Engineer: One methionine, in a helix of the molybdopterin synthase catalytic subunit, meets both chains of our antibody Fv.

The target is: MAIIDVTDEPIMAGQTYEDFCRDNHAAGGISMFVGRVRGGTTDILELEHYPGMTEKALKEISERATKRFQLIDIVIRHRIGAMKSGEDIVLVLAAAPHRHDAIHAVDYVMDFLKTAAPFWKRLTINGVSSWVDARESDQQAAERWG

The starting antibody is: VH: EVQLQESGPSLVKPSQTLSLTCSVTGDSVTSGLWSWIRKFPGNKLEYMGYIDAFGIIGYHPSLKSRISITRDTSKNQYYLQLNSVTTEDTATYYCARGMMDYWGQGTSVTVSS VL: DIVLTQSPATLSVTPGDSVSLSCRASQSISKYLHWYQQKSHESPRLLIKYRSSLMSGIPSRFSGSGSGTDFTLSINSVETEDFGMYFCQQIEDDLITFGGGTKLEIK

Here is the predicted structure of the unmutated complex.
Amino acid sequence: MAIIDVTDEPIMAGQTYEDFCRDNHAAGGISMFVGRVRGGTTDILELEHYPGMTEKALKEISERATKRFQLIDIVIRHRIGAMKSGEDIVLVLAAAPHRHDAIHAVDYVMDFLKTAAPFWKRLTINGVSSWVDARESDQQAAERWG
Amino acid sequence: EVQLQESGPSLVKPSQTLSLTCSVTGDSVTSGLWSWIRKFPGNKLEYMGYIDAFGIIGYHPSLKSRISITRDTSKNQYYLQLNSVTTEDTATYYCARGMMDYWGQGTSVTVSS
Amino acid sequence: DIVLTQSPATLSVTPGDSVSLSCRASQSISKYLHWYQQKSHESPRLLIKYRSSLMSGIPSRFSGSGSGTDFTLSINSVETEDFGMYFCQQIEDDLITFGGGTKLEIK
């Protein structure tokens, strides 16, 4: 059963992975990605979103990935709010009959998530806040999946 | 710097199709969300709809039967079509980036015979 | 549809007055409300996002507050450049809606 959500609480990536493996005993491959906040110990990343549009975008990404890679199951969990260095931002899990599809599905989801989901990003470094620009490479990566 | 510019006719006859273009520089229409908004006489704003990075569309329910939002990634433009216009569609039309931190200057469209 | 009702429709003040503009939502939208200013012959300008987060370059005399269904934009000591239209916008779901606006005008 696919889990697609956005939360202001910790993602609980380890527990989610264990449950996912249990629910997908027949998968030949399971792939996992955890995106984490980088930076110094006082740095804060703040994410905000458009809830309805974000949910729609995440559901569309999951449906496209499932069709393209013949996934058995998928998890996309994205955190919002204020996060410190080392906290988890996003969890993607993909289960497929074959390892190649599971691995590529995670890569696919992350490439589109960075370009399609409408998040505001604000970074605070040493008490100084600034908005984080979209990375140019995210656009090119999404285009490769055509 | 991100810039958006609307273009299209300033006068459209009732029952015709209104077609507008938003030209975008400093960002790509294949990333994020791109919106159309209009302001009626009397200063009422209406969010008309959007196109996202996947090309997925969201439309205002009252417009759903006659609105179309599309894009041309090679020209870095996105478009509004509004079919079967009436005088009540007279408004200033804006394109905006999905976070609406950047708006075009607006283009005034009058629907009149 | 989430309906946003702004009041008053018009607010006449003298520069230096402090004012509050109201936006009421027909259902809870949590903190998912933005405020815009639109001066004559200009495009709308985003002032405050997510109820209370002031956009870069917006004077600190502007502030936002509220939650759920009742929201307020406050301007401490109105300046002549502040006169114009003010709109609230909800972004809680993908059918975005705006309030009817409040006109801030010189008395």

What surrounds that methionine?

Analyst: It is target M53. Nearby, target Y50 and W120 meet both chains, while a helical patch around target F112 holds heavy F54. Numbering is sequential along each chain, and residues not marked heavy or light are the target's. Every structure, gain, loss and tie here is a computational estimate, not a measurement.

Engineer: What does S to I at position 31 in heavy CDR-H1 do?

Analyst: It is neutral by the score. Serine only grazes T115, whereas isoleucine rests against T115 and Q139. Two light-chain hydrogen bonds disappear, possibly offsetting that. The starting design remains the incumbent, our best so far.

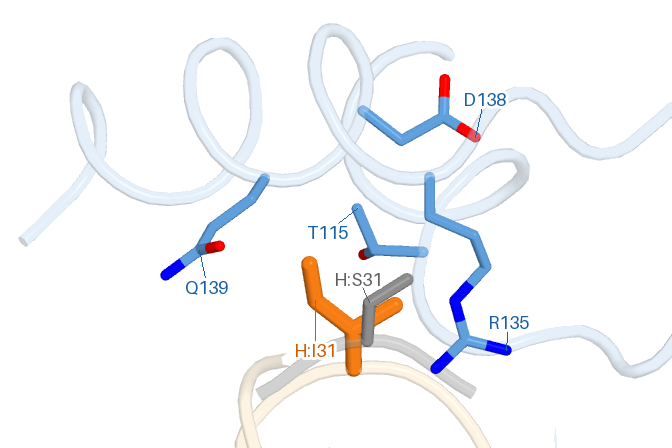
Heavy S31I near target T115 and Q139, with old side chains gray, new ones orange and target residues blue. Each close-up shows one of several predicted models, with close polar atoms joined by dashes; the text goes by what most predictions agree on, which may be fewer bonds.

Engineer: Take heavy Y to G at position 50, F to Y at 54 and I to L at 56, with light S to N at 53.

Analyst: That is a large predicted loss, with no reliable placement. Heavy Y50 ordinarily covers M53 and hydrogen-bonds to K56. Glycine can do neither, but four mutations share the blame.

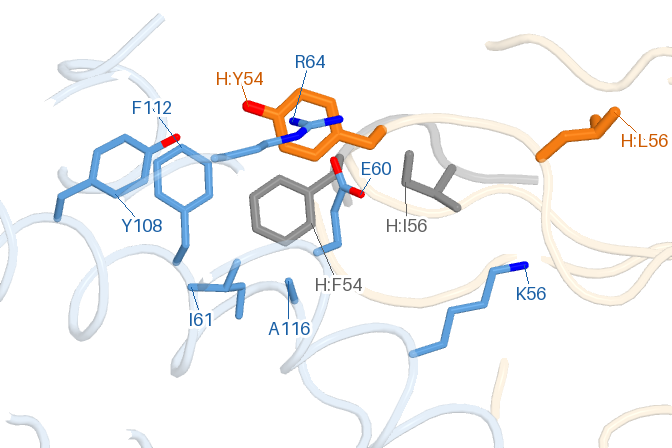
Heavy F54Y and I56L overlaid on the earlier pose, near target E60, R64 and F112.

Engineer: And heavy I to K at position 56 and I to E at 57, with light E to F at 92 and D to Y at 94?

Analyst: The modelled interaction is about unchanged. Heavy K56 gains a salt bridge to E60 and light F92 reaches P51, but light position 94 loses its bridge to target K56. These may cancel, and the incumbent stays.

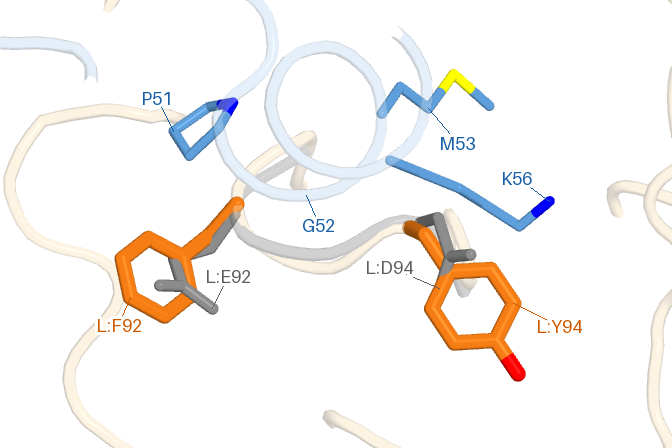
Light D94Y and E92F beside target P51, G52, M53 and K56.

Engineer: What about M to P at position 99 in heavy CDR-H3?

Analyst: The score ties, so it is not kept. Proline trades a backbone hydrogen bond to target Y50 and contact with W120 for nonpolar contact with Y50 and M53.

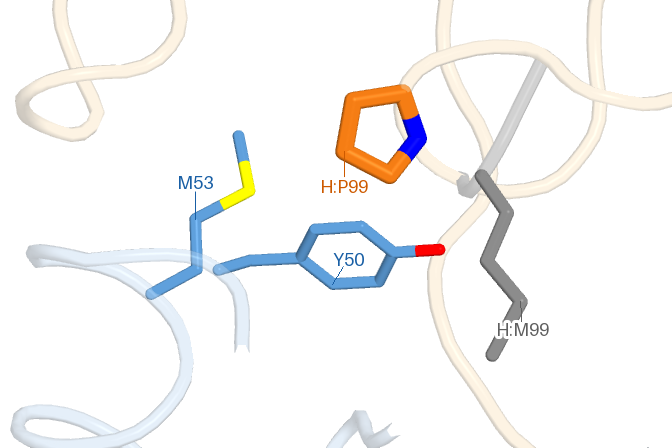
Heavy M99P near target Y50 and M53, with the old binder overlaid on the new pose.

Engineer: Next door, heavy G to L at position 98?

Analyst: This mutant is expected to be a stronger binder and becomes the incumbent. Glycine hardly reaches target Y50. Leucine lies against Y50 and M53, probably filling empty hydrophobic space, and takes over the backbone hydrogen bond from heavy M99.

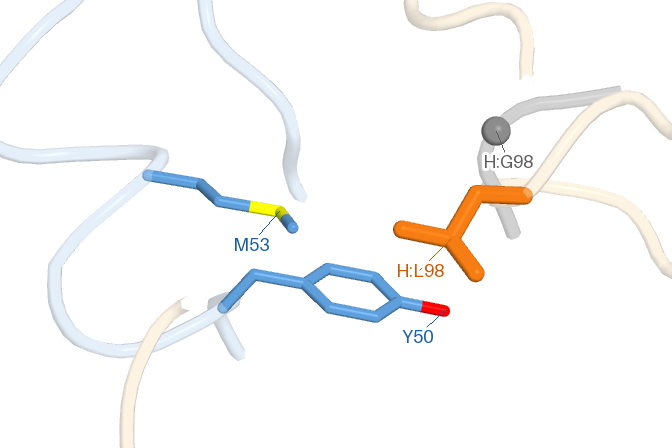
Heavy G98L beside target Y50 and M53.

Engineer: How does Y to L at position 32 in light CDR-L1 fare?

Analyst: It is computed to be unfavorable. Tyrosine spans H49 and P51, while leucine reaches only P51. The broad ring seems necessary to cover both.

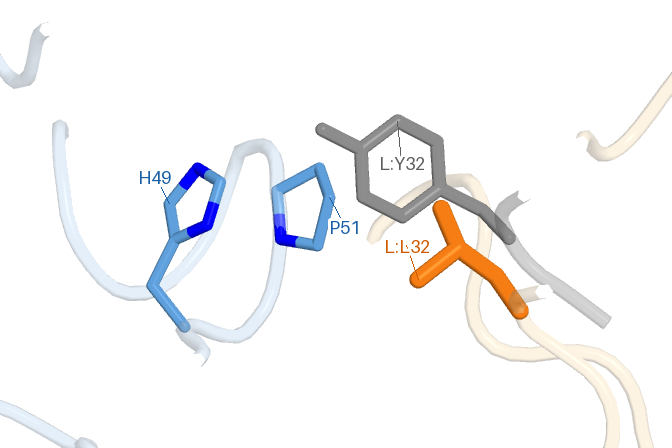
Light Y32L beside target H49 and P51.

Engineer: Consider heavy T to S at position 30 with F to W at 54.

Analyst: The pair is a predicted gain and carries forward. Heavy S30 newly meets Q139. Tryptophan gives up E60 but keeps I61, F112 and A116, adds Y108, D111 and W145, and hydrogen-bonds to T115. Its larger ring plausibly fills the patch better, though neither mutation is tested alone.

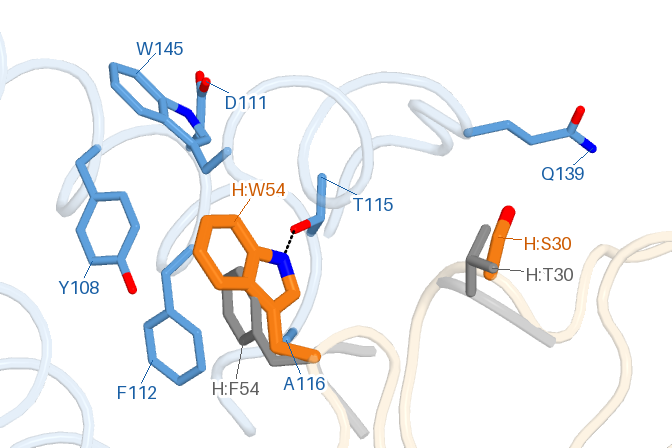
Heavy F54W and T30S near target Y108, F112, Q139 and W145, with the old binder overlaid on the new pose.

Engineer: What of heavy A to N at position 53, with light Y to G at 32, M to Y at 55 and I to D at 91?

Analyst: The modelled interaction gets much weaker. Heavy N53 gains a hydrogen bond to T115, but light G32 abandons H49 and P51, and light D91 puts a charge against target Y50. Either could be costly.

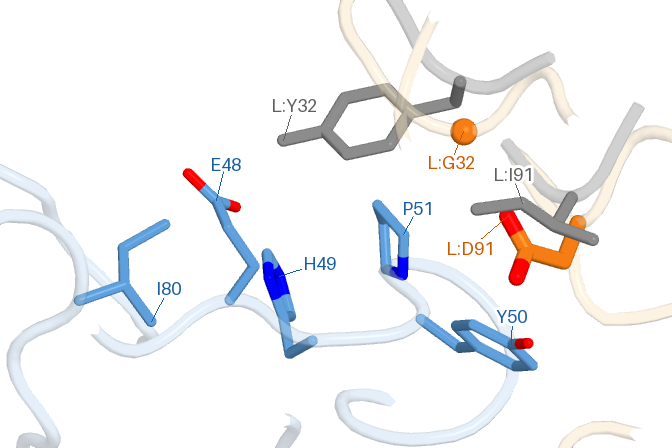
Light I91D and Y32G near target H49, Y50 and P51.

Engineer: And heavy Y to F at position 50 with light Y to D at 32?

Analyst: It is far inferior by the score, and its pose is uncertain. Aspartate replaces the ring covering H49 and P51 and might repel nearby E48, though the heavy mutation may contribute.

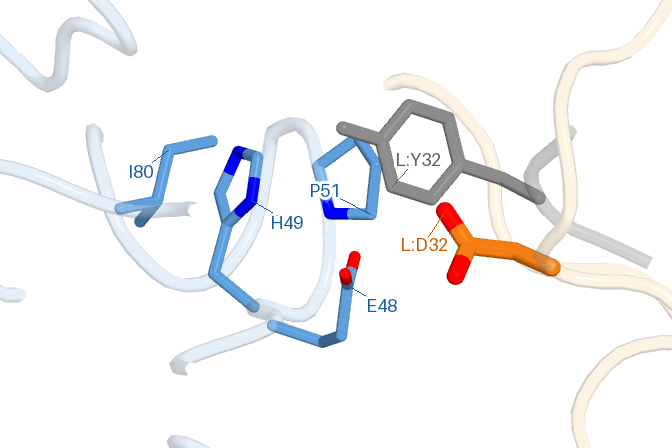
Light Y32D near target E48, H49 and P51.

Engineer: Suppose heavy Y to F at position 50 comes with heavy G to K at 32.

Analyst: We expect a weaker binder. Phenylalanine still covers M53, but heavy positions 31 and 32 both lose hydrogen bonds to the T115 backbone. Lysine may crowd that close approach, though it is not isolated.

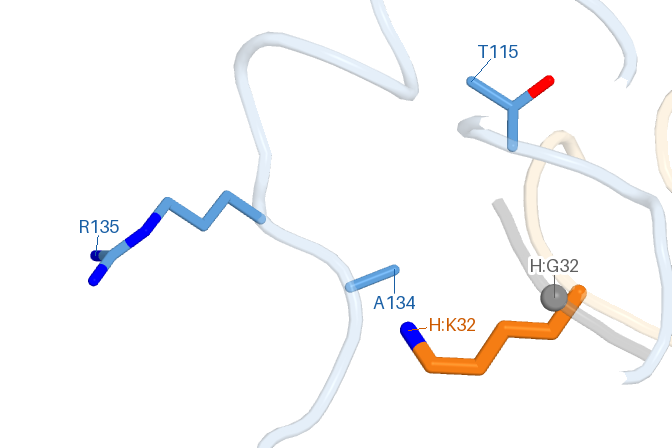
Heavy G32K near target T115, A134 and R135.

Engineer: What about heavy I to Q at position 57, L to W at 98, M to Y at 99 and M to L at 100?

Analyst: Together they give a predicted loss. Heavy Y99 adds hydrogen bonds to the backbone from P118 to W120, but heavy W98 leaves target Y50, heavy Q57 loses its backbone bond to K56, and heavy L100 leaves W120. The new bonds apparently cannot compensate.

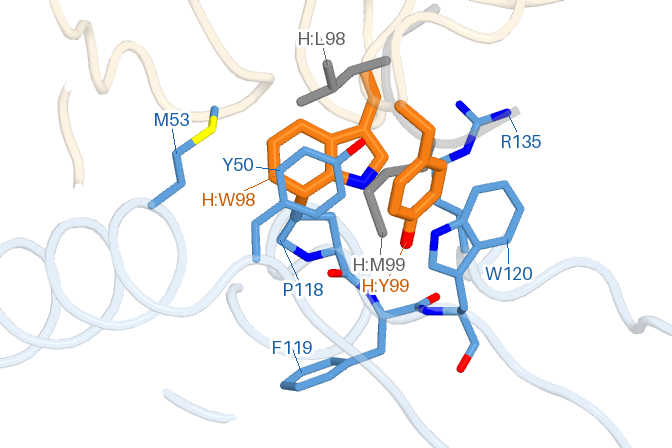
Heavy M99Y and L98W near target Y50, M53, P118 and W120.

Engineer: Now heavy M to P at position 99 with light I to V at 91?

Analyst: This mutant is superior by the score and becomes the incumbent. Both residues keep touching target Y50. Proline retains W120 but releases P118 and F119, and heavy R97 gains a salt bridge to D133. Proline alone was neutral earlier, so the valine or the changed surroundings may matter.

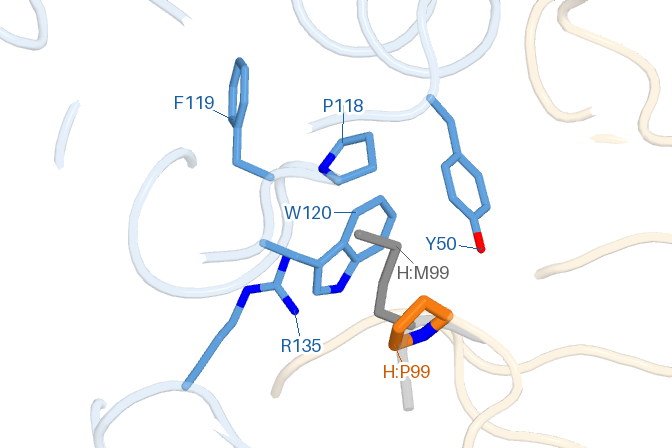
Heavy M99P near target Y50, P118, F119 and W120.

Engineer: What does heavy G to L at position 32 do?

Analyst: The modelled interaction gets weaker. Leucine keeps the backbone bond to T115 and adds contact with A134, but heavy S31 loses its bond to T115, as it does with lysine here. Bulk seems to disturb this loop.

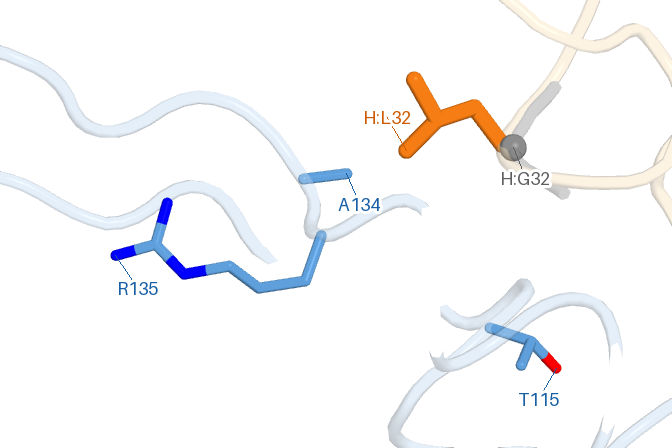
Heavy G32L near target T115, A134 and R135.

Engineer: And I to L at position 57 in heavy CDR-H2?

Analyst: It is computed to be neutral, leaving the incumbent in place. Either residue bonds to target K56 through its backbone, so this swap probably matters little.

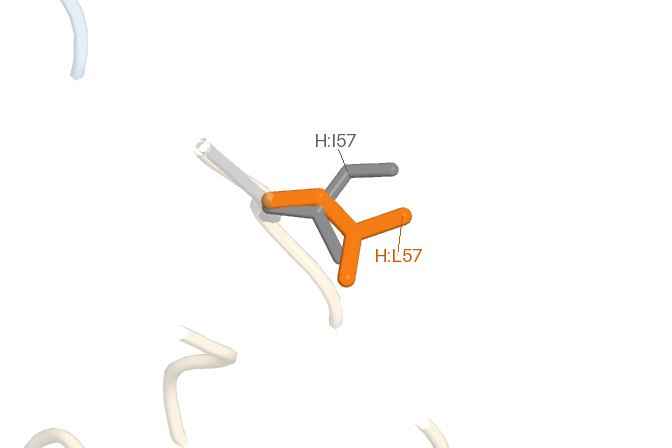
Heavy I57L, with no target residue close enough to draw.

Engineer: How about M to L at position 55 in light CDR-L2?

Analyst: No real change is predicted, and methionine stays. It only brushes W131, so leucine gives up little by losing that contact.

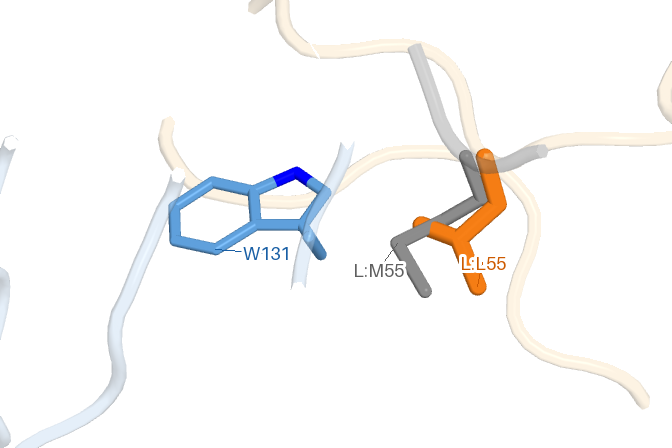
Light M55L near target W131.

Engineer: Take heavy S to I at position 31 and D to N at 52, with light D to A at 93 and D to E at 94.

Analyst: The set is computed to be favorable and is adopted. Heavy I31 trades the T115 bond for contact with A134, D138 and Q139. Heavy N52, whose amide can donate a hydrogen bond, bonds to the A116 backbone. The longer light E94 forms a salt bridge with K56, while light A93 stays peripheral. No single mutation can take the credit.

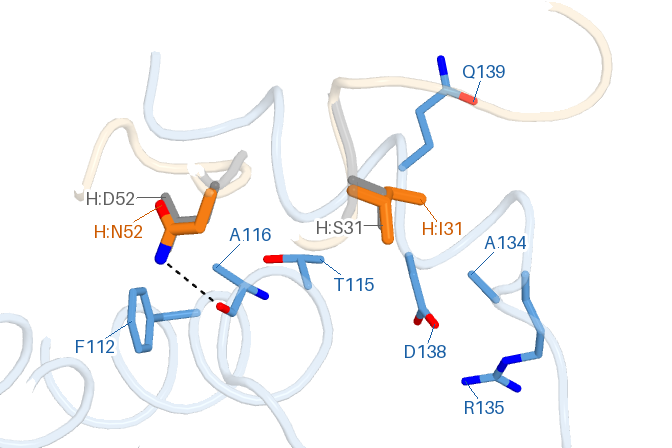
Heavy S31I and D52N near target A116, A134, D138 and Q139.

Engineer: And heavy W to D at position 54?

Analyst: It is expected to be a much weaker binder, with no dependable pose. A small acid cannot replace the ring's contacts with I61, Y108, F112 and W145, and may be repelled by D111.

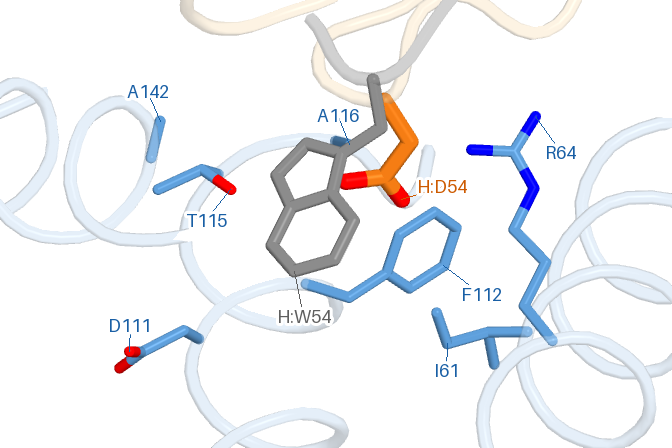
Heavy W54D overlaid on the earlier pose, near target I61, D111 and F112.

Engineer: Which design is best overall?

Analyst: The incumbent, with heavy S30, I31, N52, W54, L98 and P99, and light V91, A93 and E94. It is far superior to the start by the score, with a confidently modelled interface.

Its sequence is: VH: EVQLQESGPSLVKPSQTLSLTCSVTGDSVSIGLWSWIRKFPGNKLEYMGYINAWGIIGYHPSLKSRISITRDTSKNQYYLQLNSVTTEDTATYYCARLPMDYWGQGTSVTVSS VL: DIVLTQSPATLSVTPGDSVSLSCRASQSISKYLHWYQQKSHESPRLLIKYRSSLMSGIPSRFSGSGSGTDFTLSINSVETEDFGMYFCQQVEAELITFGGGTKLEIK

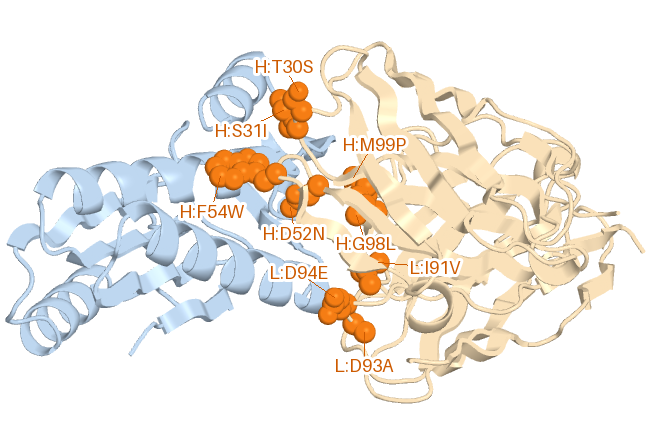
The final complex, with the target pale blue, the binder pale orange and side chains differing from the start as orange spheres.

Engineer: What does this target want from a binder?

Analyst: The predictions favor a large aromatic at heavy 54 for the F112 patch, leucine at heavy 98 against target Y50 and M53, and tyrosine at light 32 across H49 and P51. With less isolated evidence, they favor a ring at heavy 50, compact nonpolar residues at heavy 99 and light 91, a hydrogen-bond donor at heavy 52, and an acid at light 94 facing target K56. They disfavor bulk in place of heavy G32, shrinking light Y32, and acids against the hydrophobic patches.